Antibody Fv designs against a Kocuria DUF1127 protein

The starting design is an antibody Fv that sits along the helices of its target, a DUF1127 domain-containing protein from Kocuria. All structures and binding changes here come from computation, and none has been measured.

Target: MTDPAGGSLAVPERPAGADPTVLVPDDPFPDDLMELPLLALQVLHSRLCRQLEREHRTPGGPHPLTRDRLQDVGVELDSRLIA

Starting design: VH: EVQLLESGGGLVQPGGSLRLSCAASGFTFSKSVMSWVRQAPGKGLEWVSAINSNGDRTYYADSVKGRFTISRDNSKNTLYLQMNSLRAEDTAVYYCAKKDPFLLYLEFWGQGTLVTVSS VL: DIVMTQSPDSLAVSLGERATINCKSSQSLNESEDLPDRLAWYQQKPGQPPKLLIYWASYRASGVPDRFSGSGSGTDFTLTISSLQAEDVAVYYCQQFFLSPYTFGQGTKVEIK

Predicted structure:
Amino acid sequence: MTDPAGGSLAVPERPAGADPTVLVPDDPFPDDLMELPLLALQVLHSRLCRQLEREHRTPGGPHPLTRDRLQDVGVELDSRLIA
Amino acid sequence: EVQLLESGGGLVQPGGSLRLSCAASGFTFSKSVMSWVRQAPGKGLEWVSAINSNGDRTYYADSVKGRFTISRDNSKNTLYLQMNSLRAEDTAVYYCAKKDPFLLYLEFWGQGTLVTVSS
Amino acid sequence: DIVMTQSPDSLAVSLGERATINCKSSQSLNESEDLPDRLAWYQQKPGQPPKLLIYWASYRASGVPDRFSGSGSGTDFTLTISSLQAEDVAVYYCQQFFLSPYTFGQGTKVEIK
């Protein structure tokens, strides 16, 4: 299998039929949550919550990346929603 | 196990002051959002004040803004509510509550401390 | 502020029968129809602090009996107690955590008929 150098590696494409209501570990995640509008943060948080619930139901349990992303988004949401 | 222990309630005259404390244990206090929720006798619940984990963001209900100050001391695992210029309508049980860090609902509540503002 | 309105204010139900409590929000508690609703249900027994029953509209908190269930979406939510037990006598509150300030419904008192 050849992997052409210089392909579309900057932003991975989602597979056809991917569930837009979740955020799987392979999905891209923003580098700086502080740059996002509140609505975007809430959507990310909602997708991560749905994904965590799915992962609790699967063999092997929750993926560490899903938990870590949830914590980071939650902290940023709390910083904005309290103020 | 998570424990939240409120103290500092009591009887105070209108215009007076009280300082409530909430001693926390069984979780990482310095990473948790904390709230005060009050309940007047025979009434429902009101989210009165909240403070984020490092203390740089706070919320106050309009009914207490300018009179109450929330603070925290992460080295002592303690949440505070300084209540000044107290009024009869501030009479309530005051609960300390911990927010779930992932799912963001109010996860654990203390037993509450009663504040009575009366002549 | 998001106004949370419960109905009825009080409810008397025979032991073993179904109790249904409604909660309506003044605006949607989700970002889109496909995403979960930021609504919680709390139980408060006399002389006790509130206790979480349901989060995200329909997820049962740990240790909560199966007879408690939450449903609904958008602006209309329901807490159901499928077979009322004596220990379920309490006031029940819905609460939104979609936008600050977080707000509670006025409460629904559940009693044995």

HC and LC mark the binder's heavy and light chains, each numbered sequentially, and residues without either mark belong to the target. LC CDR-L1 lies against T21 and the stretch from L39 to R50, while LC CDR-L2 meets H45, C49 and E53. HC CDR-H3 spans H45, C49 and the region from R67 to Q71, and its K99 forms a salt bridge with D78. The starting design is the first lead.

1. LC F98, in CDR-L3, hydrogen-bonds to Q42 through its backbone. Is LC F98L enhancing, neutral or detrimental for predicted affinity? Strongly detrimental. The design has no reliable pose. Leucine offers the same backbone, so that bond does not explain the loss, though the ring may support the surrounding loops.

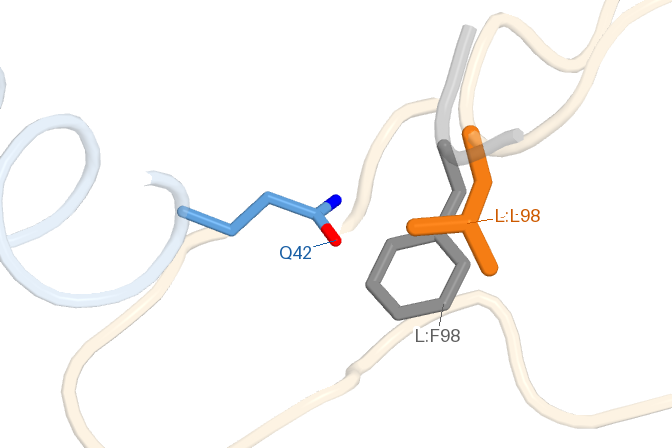
LC F98L near Q42, overlaid on the earlier pose, with the old side chain gray, the new one orange and target residues blue. The close-ups each come from a single predicted structure, whose polar contacts are dashed; the text counts only contacts that most of the models share.

2. HC P101 in CDR-H3 grazes G74, LC Y59 in CDR-L2 rests on E53, and LC L99 in CDR-L3 makes no lasting contact. Are HC P101F, LC Y59W and LC L99V together an upgrade or a downgrade? A predicted upgrade, and this becomes the current lead. HC F101 covers Q71, G74 and V75, LC W59 spreads over C49, R50 and E53, and LC V99 stays clear. HC N52 also engages D78 and L81, while LC F98 loses its bond. The larger rings plausibly bury more helix surface, but no single substitution can take the credit.

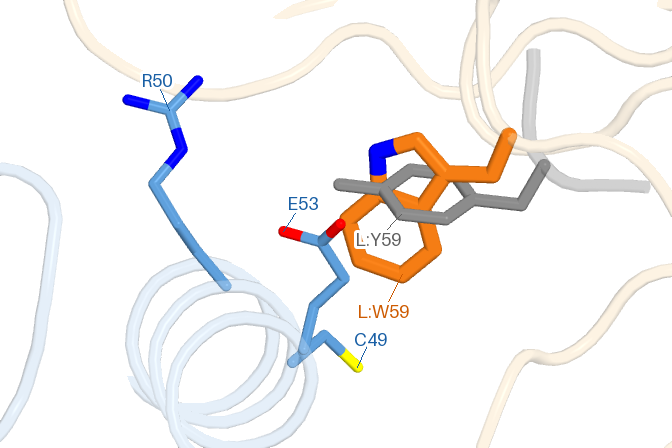
LC Y59W beside C49, R50 and E53.

3. LC E31, in CDR-L1, lies against L39, Q42 and V43 and hydrogen-bonds to Q42 and S46. What does LC E31V mean for binding? Greatly reduced binding is predicted. Valine still touches Q42 and V43, but L39 and both bonds are lost, and HC N52 releases D78 and L81. The site appears to need glutamate's reach and hydrogen-bond acceptors.

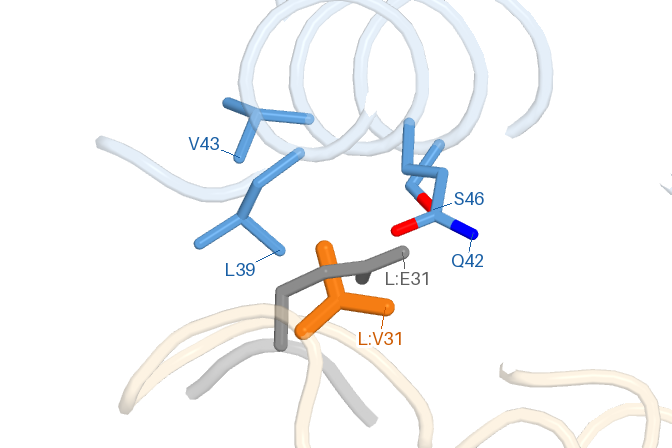
LC E31V with L39, Q42, V43 and S46.

4. HC F101 covers Q71, G74 and V75, while in CDR-L3, LC F98 only brushes Q42 and LC S100 has no stable contact. Do HC F101L, LC F98Q and LC S100A strengthen binding? No, modelled binding gets much weaker, with no dependable pose. The substitutions cannot be separated, although replacing LC F98 here echoes design 1.

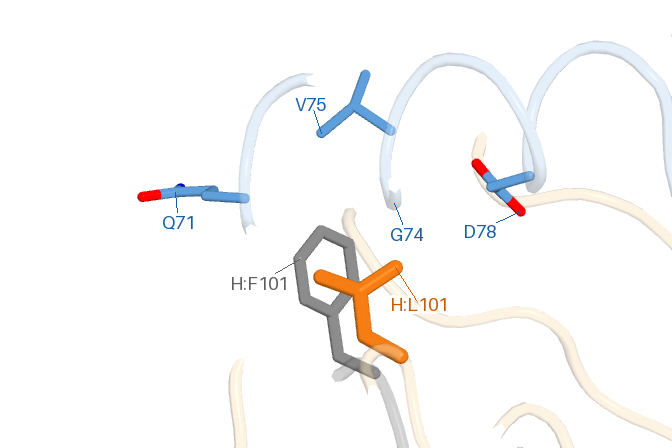
HC F101L with Q71, G74, V75 and D78.

5. HC L103, in CDR-H3, rests on C49. How does HC L103Y affect recognition of the target? Recognition is predicted to improve, making this the current lead. Tyrosine keeps C49, reaches L52 and hydrogen-bonds to E53, which also gains a bond from framework residue LC Y55. A ring with a hydroxyl tip seems well suited to a nonpolar patch bordered by an acid.

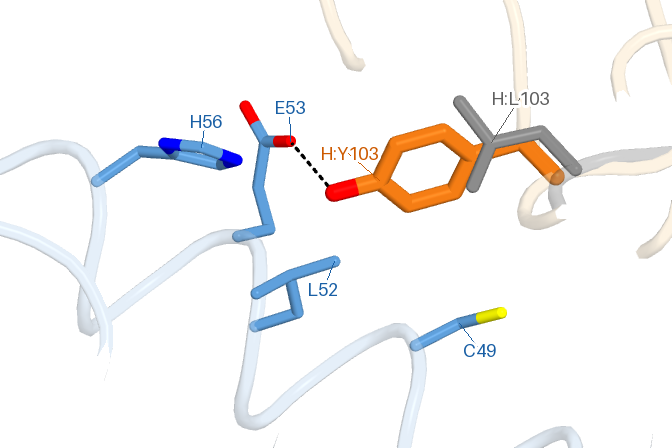
HC L103Y with C49, L52, E53 and H56.

6. LC L35, in CDR-L1, nestles against T21, V43 and S46. Would LC L35F enhance affinity, leave it alone or harm it? It is predicted to harm it greatly. Phenylalanine keeps V43 and S46 but trades T21 for R47. The rigid ring may fit poorly between the target's loop and helix, though so modest a contact change hardly explains the size of the drop.

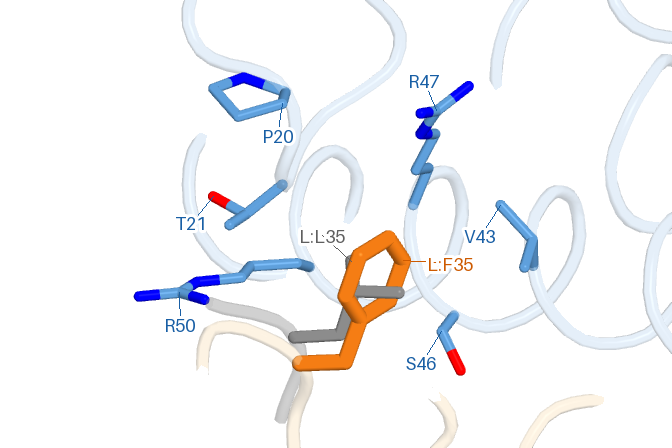
LC L35F among P20, T21, V43, S46, R47 and R50.

7. In the current lead, LC Y102 of CDR-L3 hydrogen-bonds to the I82 backbone and touches A83. Is LC Y102R a step up or down? Neither, as the prediction is a sideways move, and tyrosine stays. Arginine bonds to the A83 backbone instead, so the target's tail may accept several arrangements.

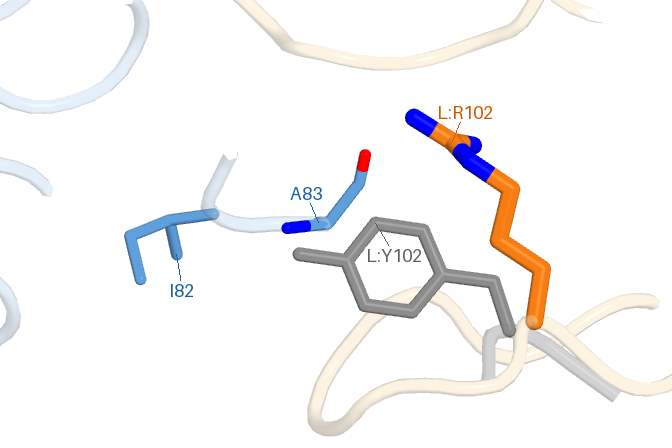
LC Y102R beside I82 and A83.

8. HC F102, in CDR-H3, contacts L70 and Q71 and bonds to H45 through its backbone. What follows for binding from HC F102Y? Computed binding is essentially unaltered, and the current lead stands. Tyrosine keeps H45 and L70 and replaces packing against Q71 with a hydrogen bond. That bond may only repay the cost of taking the hydroxyl out of water.

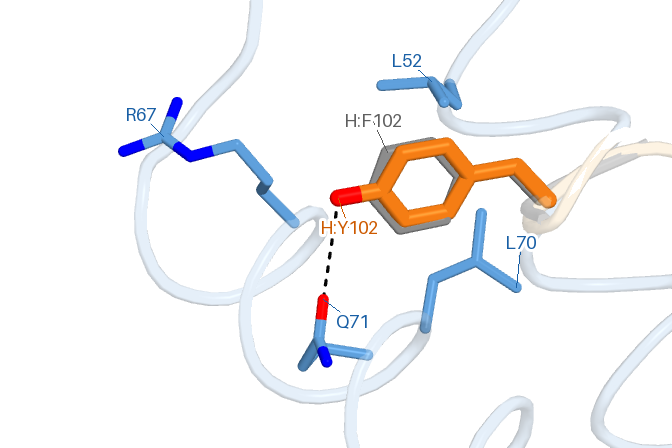
HC F102Y with L52, R67, L70 and Q71.

9. HC K99, in CDR-H3, by now only grazes A83. Does HC K99R strengthen binding? Yes, it strengthens predicted binding and gives a new current lead. Arginine lies against A83 and bonds to the I82 backbone, which LC Y102 releases. HC L104 also reaches A83, and HC N52 bonds to the S79 backbone. The longer side chain and its broad donor group probably hold the tail better.

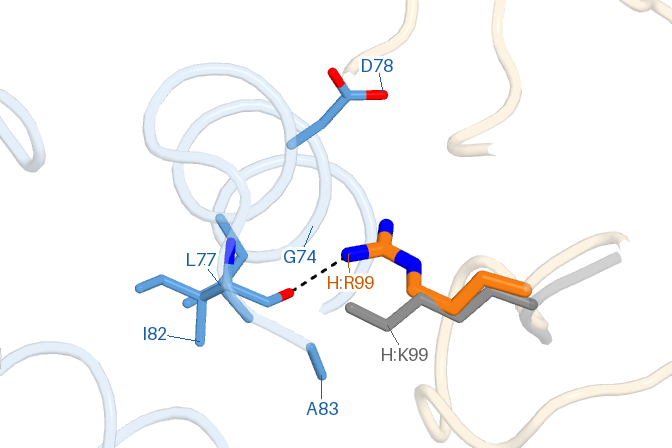
HC K99R with G74, L77, D78, I82 and A83.

10. HC R99 holds I82 and A83, HC Y103 engages C49 and E53, and LC Y102 now bonds to the A83 backbone. How well is the target recognised with HC R99H, HC Y103H and LC Y102F? Predicted recognition suffers badly, and no trustworthy pose emerges. The histidines may be too short to retain those bonds, and phenylalanine lacks the hydroxyl, but their separate effects are unknown.

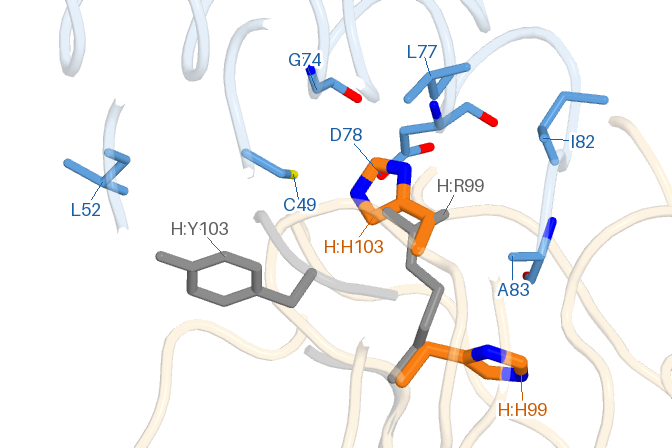
HC Y103H and HC R99H overlaid on the earlier pose, near C49, L52, D78, I82 and A83.

11. LC P36, in CDR-L1, sits against S46 and R50. Is LC P36G helpful, neutral or detrimental? Detrimental to predicted affinity. Glycine scarcely reaches R50, and although LC D34 gains a salt bridge with R47, LC E31 loses L39 and its bond to Q42. Proline probably supplies both packing and loop stiffness.

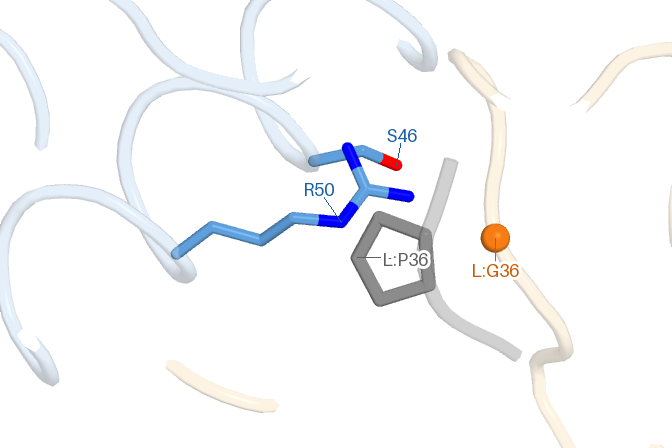
LC P36G beside S46 and R50.

12. HC S53, in CDR-H2, hydrogen-bonds to D78 through both backbone and side chain. Is HC S53R an upgrade or a downgrade? A predicted downgrade. Arginine forms a salt bridge with D78, but the serine's bonds go, as do the contacts of HC N52 with S79 and HC L104 with A83. A compact residue seems to seat this region better than a long charged one.

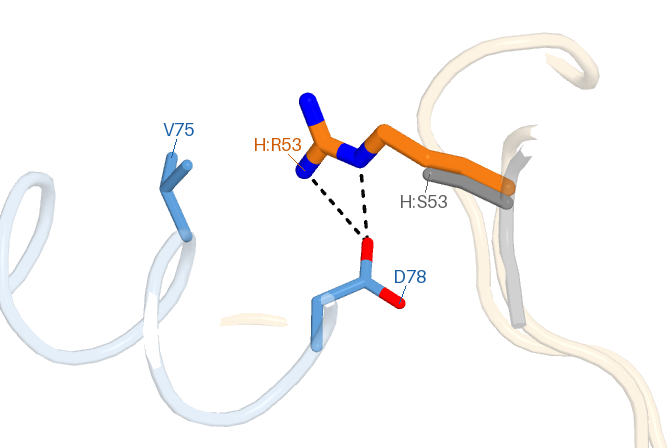
HC S53R beside V75 and D78.

13. LC Y102 touches A83 and bonds to its backbone. What is the consequence of LC Y102L? Expected binding is about unchanged, so tyrosine remains. Leucine touches A83 without the bond, HC R99 and HC L104 lose their packing there, and LC F98 regains its bond to Q42 as LC E31 loses its own. Together with design 7, this suggests a tolerant position.

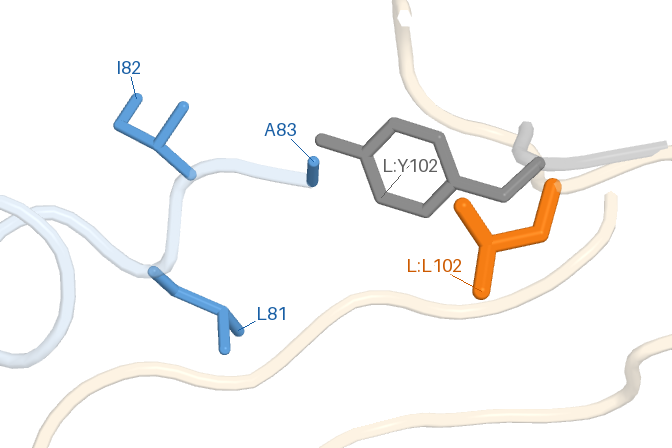
LC Y102L with L81, I82 and A83.

14. LC R38, in CDR-L1, hydrogen-bonds to H45, S46 and the Q42 backbone. Does LC R38K tighten binding? No, predicted binding gets weaker. Lysine keeps only S46, and the bonds from HC Y103 to E53 and LC E31 to Q42 also disappear. Since the charge is retained, arginine's ability to bridge several partners is the likely difference.

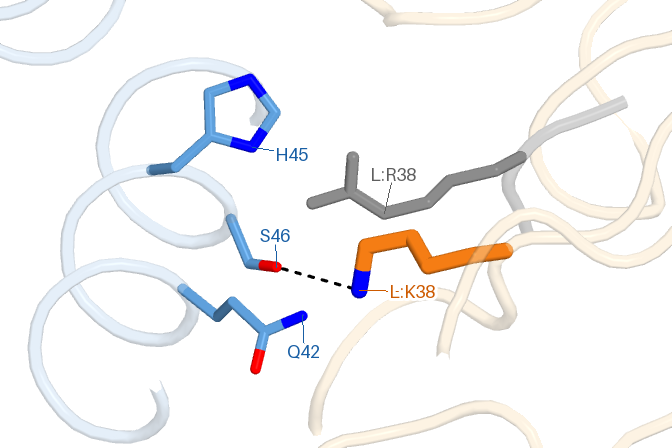
LC R38K with Q42, H45 and S46.

15. HC F102 still contacts H45, L70 and Q71. How does HC F102Y affect recognition now that HC R99 is present? Modelled recognition looks essentially the same, and phenylalanine stays. As in design 8, tyrosine swaps packing on Q71 for a hydrogen bond, apparently an even exchange.

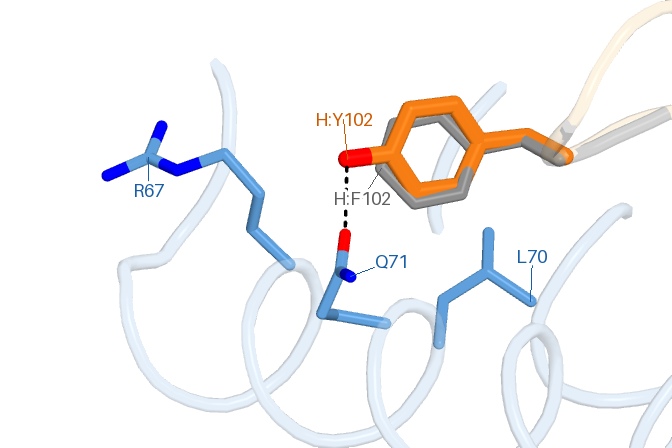
HC F102Y with R67, L70 and Q71.

The best overall is design 9, which carries HC K99R, P101F and L103Y with LC Y59W and L99V. It is predicted to bind far better than the start, with a confidently modelled interface.

Final design: VH: EVQLLESGGGLVQPGGSLRLSCAASGFTFSKSVMSWVRQAPGKGLEWVSAINSNGDRTYYADSVKGRFTISRDNSKNTLYLQMNSLRAEDTAVYYCAKRDFFYLYLEFWGQGTLVTVSS VL: DIVMTQSPDSLAVSLGERATINCKSSQSLNESEDLPDRLAWYQQKPGQPPKLLIYWASWRASGVPDRFSGSGSGTDFTLTISSLQAEDVAVYYCQQFFVSPYTFGQGTKVEIK

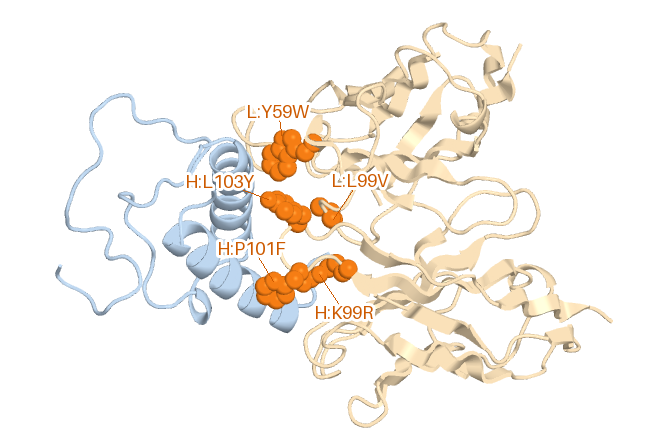
The whole final complex, with the target pale blue, the binder pale orange and the side chains that differ from the start as orange spheres.

What does this target want from a binder? Around Q42 to R50, the predictions favor a precisely fitted CDR-L1, with LC E31 and R38 supplying hydrogen bonds, LC L35 moderate nonpolar bulk and LC P36 a rigid packing surface. Along the helices they favor aromatics: HC Y103, whose hydroxyl reaches E53, either phenylalanine or tyrosine at HC 102, and probably HC F101 and LC W59, which improved the design only as part of a group. From D78 to A83 they favor small, polar HC S53 and the long donor HC R99, while LC 102 accepts tyrosine, arginine or leucine.

The predictions argue against shortening the polar side chains of CDR-L1, enlarging LC L35, loosening the loop with glycine, or trading the bonds of HC S53 for a salt bridge. They also favor keeping LC F98, despite how little of the target it touches.